# Tuning a nanobody against a helical face of a rubrerythrin domain

The nanobody covers a helical surface of a rubrerythrin diiron-binding domain-containing protein from unclassified Chlamydiota, where nonpolar side chains lie among polar and charged ones. All structures and outcomes described here are computed predictions, and none has been checked by experiment.

Target sequence: MISKEDAKNYLKKMLQIEIGMYNGYKDLDLKVKDPEFKTIFQKLMKDETEHAELVRKLMDLLDKSVK

Starting nanobody: QVQLVESGGGLVQPRGSLRLSCAASGFTLDNSLVSWYRQAPGKEREMVSTILWSSSPTNYSDSVKGRFTISRDNAKNTVYLHMNSLKPEDTAVYYCNAISEDDTPWGQGTQVTVSS

A model of the two together, with the target as the first chain:
Amino acid sequence: MISKEDAKNYLKKMLQIEIGMYNGYKDLDLKVKDPEFKTIFQKLMKDETEHAELVRKLMDLLDKSVK
Amino acid sequence: QVQLVESGGGLVQPRGSLRLSCAASGFTLDNSLVSWYRQAPGKEREMVSTILWSSSPTNYSDSVKGRFTISRDNAKNTVYLHMNSLKPEDTAVYYCNAISEDDTPWGQGTQVTVSS
């Protein structure tokens, strides 16, 4: 059984990974000029934003949990 | 050094307003999740509001929804908590926390006291 504190630490680490991936694609988007590459990097940035929001929601649910 | 500093707390009358600031140094907030928490004496620290980077939705606890607004100013590397319609039950030390790619700092806290 995972403790509430251990679960929080895992979710914080997962959020940091999503932030890192978002930052990576943002940096690539700023450095490339080809619009087809930019479109794909911007889609990947959007996907990472959605992933980060879901991790945040999991963290919120954990904070509200009785156990 | 990576640091968050809260400011703007104080003593206020019921139904009053305050603006809290959370200013970062040593890193930028523009790709961070920033949250406000509060802790009243004898109670657990609770989430108040959260904001992702500028295009993301904001979130609020039920106890503050409609009264508090979180915002960010990336040019000033600062996140704000606009508190309106304050009640005695809002009395607490307010903390900000940031989760960035590499760091998860907390501020020292700022006291908000709503007189009864």

At the start, the binder's CDR1 meets target Leu15, Asn23 and Arg56. The CDR2 region reaches from target Ile19 and Tyr22 across to the stretch between Thr49 and Asp60, while CDR3 lies along target Leu15, Gln16, Gly20 and Asn23. Each candidate is built on the incumbent, the best design so far, and compared with it.

## P57L/D103S

Binder Pro57 in CDR2 rests against target Glu53, and Asp103 in CDR3 grazes target Gln16. The candidate ranks better and becomes the incumbent. Leu57 only brushes target Thr49, and Ser103 remains as peripheral as the aspartate, so the contacts do not explain the gain.

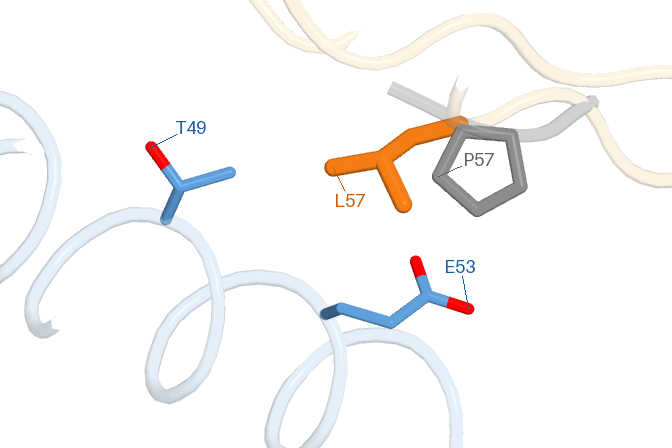
P57L near target Thr49 and Glu53, with the old side chain gray, the new one orange and target residues blue. Dashes in these pictures mark polar contacts in a single prediction; a bond that most other predictions lack is treated as absent in the text.

## L29I/S100Y

Binder Leu29 in CDR1 has no consistent target contact, while Ser100 in CDR3 makes a backbone hydrogen bond with target Gln16. The pair is predicted to be very harmful and is dropped. No reliable binding geometry emerges. A tyrosine may be too bulky where the loop approaches the helix, though L29I could also contribute.

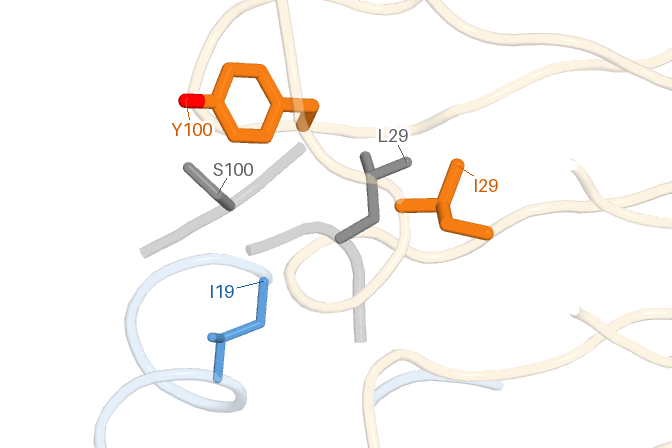
S100Y and L29I, shown with target Ile19.

## N31D/N59R

In CDR1, Asn31 hydrogen-bonds to target Asn23 and Lys26; in CDR2, Asn59 does so to target Glu53 and Arg56. Predicted affinity is much lower, and the incumbent stays. Asp31 forms a salt bridge with Lys26 and Arg59 with Glu53, but the arginine also comes close to target Lys57. Repulsion there may outweigh the new ion pairs, which often yield little on a solvated surface.

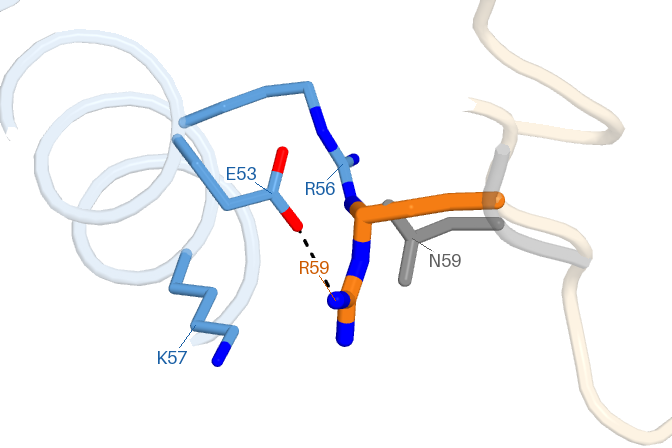
N59R beside target Glu53, Arg56 and Lys57.

## L57T/N59K

Binder Leu57 lightly touches target Thr49, and Asn59 hydrogen-bonds to target Glu53 and Arg56. This candidate ranks worse and is set aside. Thr57 gains a hydrogen bond to Glu53, but Lys59 loses the asparagine's bonds and puts its charge beside Arg56. Binder Leu52 also leaves target Ala52. Positive charge at position 59 again looks like a liability.

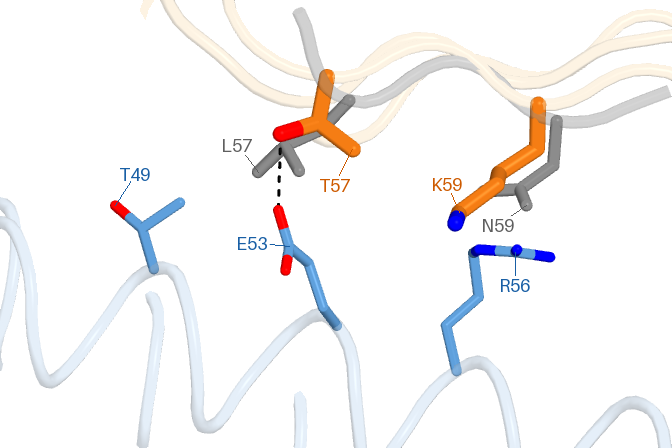
N59K and L57T with target Thr49, Glu53 and Arg56.

## T50L/S100D

Thr50 in CDR2 lies against target Arg56, and binder Ser100 has its backbone bond with target Gln16. The substitutions are predicted to destabilize the complex severely, and neither is kept. The nanobody cannot be placed with confidence. Crowding at Arg56 and an awkwardly placed carboxylate in CDR3 are both plausible causes.

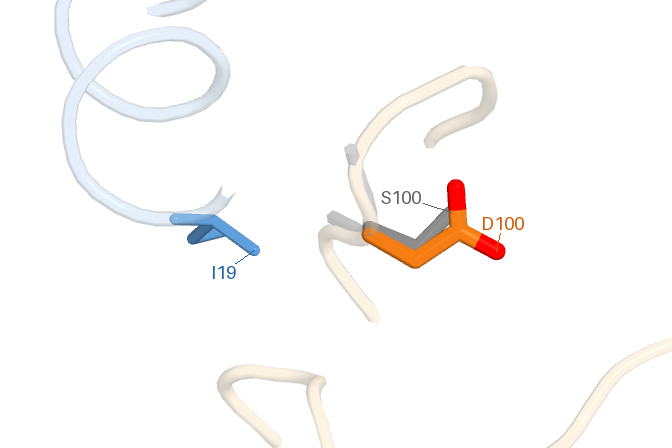
S100D, shown with target Ile19.

## N31D/E101I

Binder Asn31 bonds to target Asn23 and Lys26, while Glu101 in CDR3 covers target Gly20 and also hydrogen-bonds to Asn23. Predicted affinity is about the same, so the incumbent remains. Asp31 keeps a bond to Asn23, both new side chains touch target Ile19, and binder Thr104 loses target Lys12. The glutamate seems replaceable, and tolerance of Asp31 here points to Arg59 as the trouble in N31D/N59R.

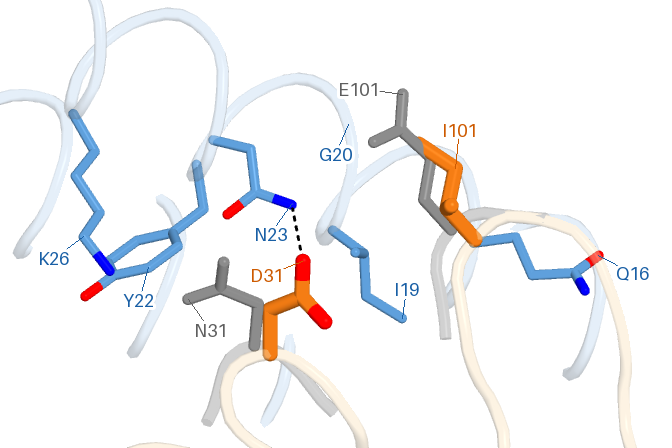
N31D and E101I among target Ile19, Gly20, Asn23 and Lys26.

## W53F/D102E

Trp53 in CDR2 sits on a patch formed by target Ile19, Tyr22, Thr49 and Ala52, with a hydrogen bond to Thr49. Asp102 in CDR3 skims target Gln16. The pair is predicted to stabilize the complex and is carried forward.

Phe53 covers the same patch without the hydrogen bond, Glu102 stays marginal, and binder Asn31 loses a bond to target Asn23. The smaller ring may fit this largely nonpolar site more comfortably, although its effect is not separated from that of D102E.

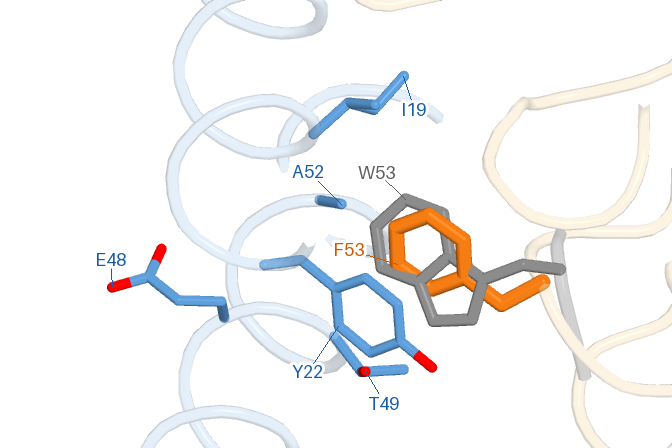
W53F against target Ile19, Tyr22, Thr49 and Ala52.

## S100T/E101A

In CDR3, Ser100 makes the backbone bond with target Gln16, and Glu101 contacts target Gly20 and hydrogen-bonds to Asn23. Predicted affinity is higher, making this the new incumbent. Thr100 preserves the backbone bond, Ala101 sits lightly over the helix, and binder Leu57 now packs against target Glu53. Alanine may spare the cost of desolvating a carboxylate, and the branched threonine may steady the loop; either could be responsible.

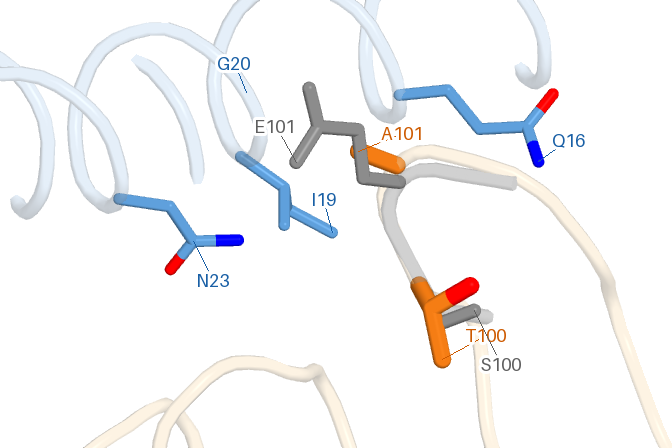
E101A and S100T along target Gln16, Ile19, Gly20 and Asn23.

## L52V/T100H

Leu52 in CDR2 spans target Thr49, Ala52 and Glu53, and binder Thr100 holds the backbone bond with target Gln16. The candidate ranks far worse and is discarded. Val52 reaches only Thr49. His100 keeps the bond, but binder Asn31 loses its backbone bond with target Asn23, and binder Asn59 and Ile99 lose packing against target Arg56 and Gln16, respectively. Valine is probably too short, and histidine may shift CDR3.

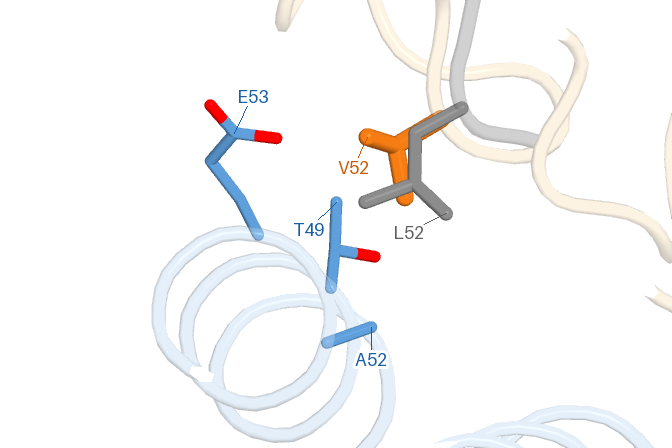
L52V facing target Thr49, Ala52 and Glu53.

## F53W/T100Y

Binder Phe53 occupies the patch around target Ile19 and Tyr22, with Thr100 bonded through the backbone to target Gln16. Predicted affinity falls sharply, and the incumbent holds. There is no dependable model of the complex. Since earlier designs accommodate Trp53, and both candidates with Tyr100 lose a defined binding mode, the tyrosine is the likelier cause.

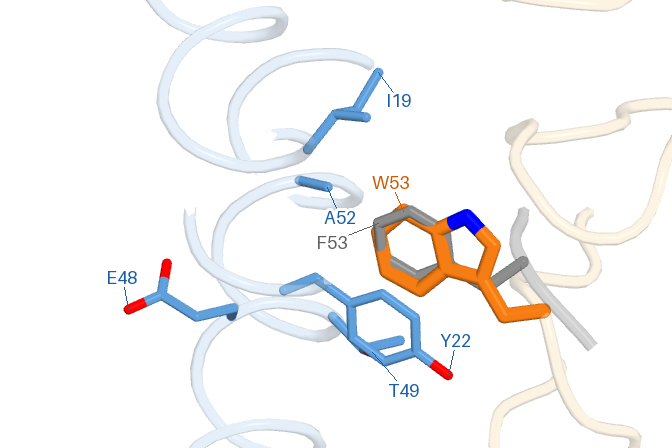
F53W with target Ile19, Tyr22, Thr49 and Ala52.

## N31D/I99F

Binder Asn31 has a backbone bond with target Asn23 and a hydrogen bond to Lys26. Ile99 in CDR3 lies on target Leu15, Gln16 and Ile19. The change is predicted to be harmless but brings no clear gain, and is not adopted. Asp31 keeps the backbone bond and forms a salt bridge with Lys26. Phe99 gives up Ile19 while reaching target Lys12 and Met59, apparently an even trade.

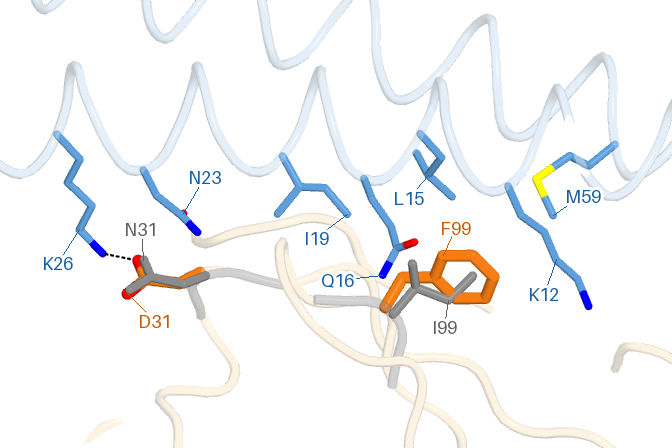
I99F and N31D with target Lys12, Leu15, Ile19, Lys26 and Met59.

## D30P/F53S

Asp30 in CDR1 forms a salt bridge with target Lys26, and binder Phe53 covers target Ile19, Tyr22, Thr49 and Ala52. This pair is predicted to destabilize the complex greatly and is rejected. No trustworthy arrangement remains to inspect. Proline removes the charge and constrains the backbone, while serine offers little nonpolar surface, so both may hurt.

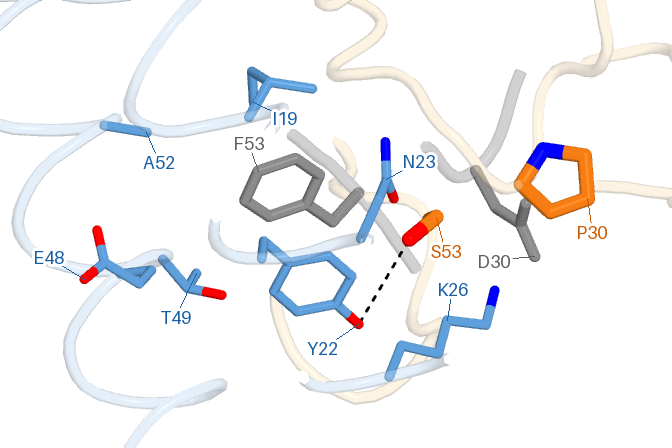
F53S and D30P with target Ile19, Tyr22, Lys26 and Thr49.

## L33F/A101L

Leu33 in CDR1 leans on target Arg56, and binder Ala101 just reaches target Gln16, Ile19, Gly20 and Asn23. The result ranks far worse, leaving the incumbent in place.

Phe33 adds target Leu15, Leu101 presses on Gly20, and binder Asn31 and Thr104 gain contacts too. In CDR2, however, Thr50 loses target Arg56, Leu57 loses target Glu53, and Asn59 no longer bonds to Glu53. The added bulk may lever CDR2 away. Isoleucine is tolerated at 101 in an earlier candidate, which casts somewhat more suspicion on Phe33.

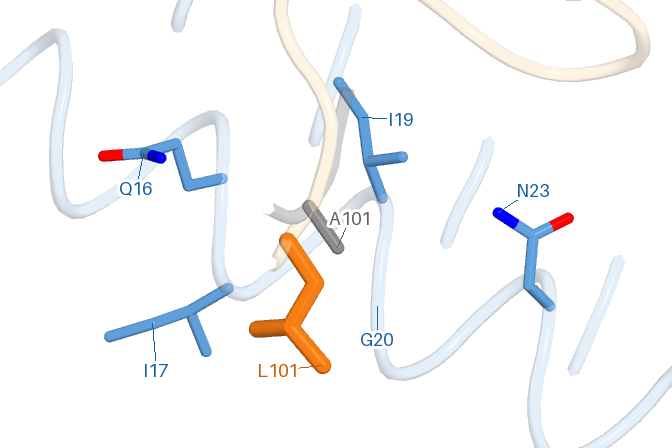
A101L over target Gln16, Ile19, Gly20 and Asn23.

## L52F/L57Y

Both CDR2 leucines touch target Glu53, and Leu52 also meets target Thr49 and Ala52. Predicted affinity is lower, so the leucines stay. Phe52 trades Thr49 for target Arg56, and Tyr57 spreads over target Thr49, Glu50 and Glu53. Arg56 exchanges its packing with binder Leu33 and Thr50 for a hydrogen bond to binder Tyr37. Leu33 turns to target Leu15 and Ile19, and binder Asn59 loses its Glu53 bond. The rings seem to force a less favorable arrangement.

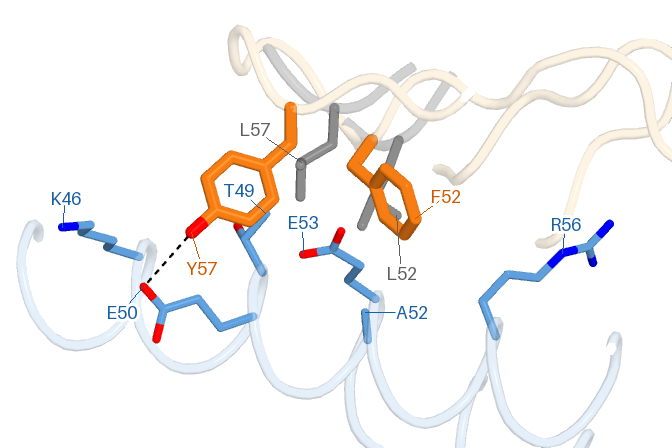
L52F and L57Y with target Thr49, Glu50, Glu53 and Arg56.

## N31Y/F53A

Binder Asn31 bonds with target Asn23 and Lys26, while Phe53 fills the neighboring patch at target Ile19 and Tyr22. Together the substitutions are predicted to be strongly harmful, and they are dropped. Tyr31 touches Tyr22 but makes none of the old hydrogen bonds, Ala53 has no lasting contact, and binder Ile99 loses target Gln16. A ring at 31 apparently cannot stand in for one at 53.

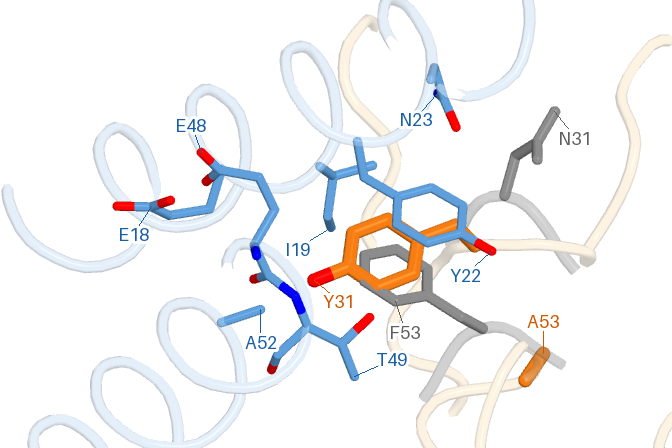
N31Y and F53A near target Ile19, Tyr22, Asn23 and Thr49.

## F53Y/S103N

Binder Phe53 contacts target Ile19, Tyr22, Thr49 and Ala52, whereas Ser103 only grazes target Gln16. The candidate ranks worse and is not kept. Tyr53 loses Ala52, binder Leu57 loses target Glu53, and binder Ile99 loses target Ile19. Asn103 remains peripheral, so the likelier explanation is that the added hydroxyl unseats the ring.

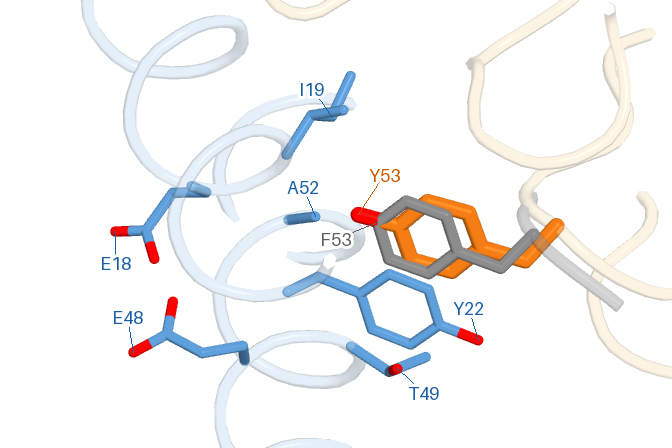
F53Y among target Ile19, Tyr22, Glu48, Thr49 and Ala52.

## S54A/N59T

In CDR2, Ser54 has no regular target partner, while Asn59 lies against target Arg56 and hydrogen-bonds to it and to Glu53. The ranking is essentially unchanged, and the incumbent is retained. Ala54 brushes target Tyr22, and Thr59 keeps the Arg56 packing without the hydrogen bonds. Those bonds thus seem dispensable, suggesting that charge or length is the problem with arginine and lysine here.

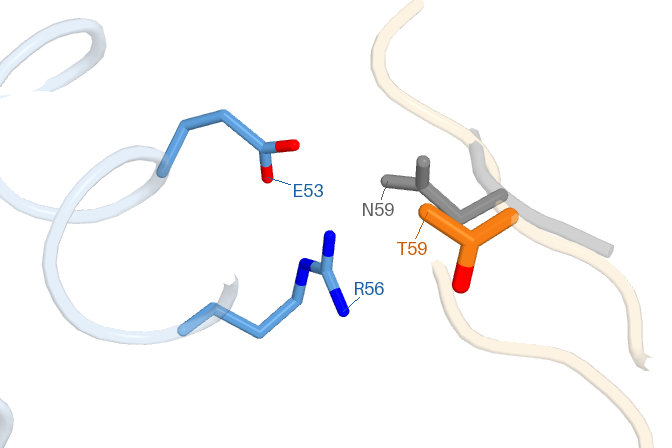
N59T beside target Glu53 and Arg56.

## The resulting design: W53F/P57L/S100T/E101A/D102E/D103S

The best design is the incumbent established by S100T/E101A. It ranks far better than the starting nanobody, and its interface is predicted with confidence.

Final sequence: QVQLVESGGGLVQPRGSLRLSCAASGFTLDNSLVSWYRQAPGKEREMVSTILFSSSLTNYSDSVKGRFTISRDNAKNTVYLHMNSLKPEDTAVYYCNAITAESTPWGQGTQVTVSS

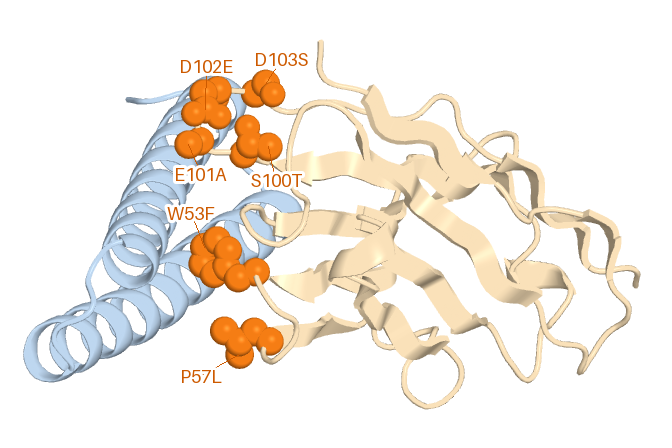
The whole final complex, with the target pale blue, the binder pale orange and side chains that differ from the start as orange spheres.

## What this target wants from a binder

The predictions favor an aromatic ring at binder position 53, preferably phenylalanine, on the patch of target Ile19, Tyr22, Thr49 and Ala52, supported by leucines at 52 and 57 against target Glu53. In CDR3 they favor a hydrophobic residue at 99 over target Leu15, a small neutral threonine or serine at 100 with its backbone bond to target Gln16, and alanine at 101, although that position allows some variety.

Around this core, binder Asp30 and either asparagine or aspartate at 31 complement target Lys26 and Asn23. Binder Leu33, Thr50 and a neutral asparagine or threonine at 59 accommodate target Arg56.

Because every substitution comes paired with another, these preferences are inferences. The predictions argue against positive charge at binder position 59, bulky or charged residues at 100, small residues or tyrosine at 53, a shorter side chain at 52, and aromatic rings at 33, 52 or 57. They give little reward to a new salt bridge or extra packing when it disturbs the fit elsewhere.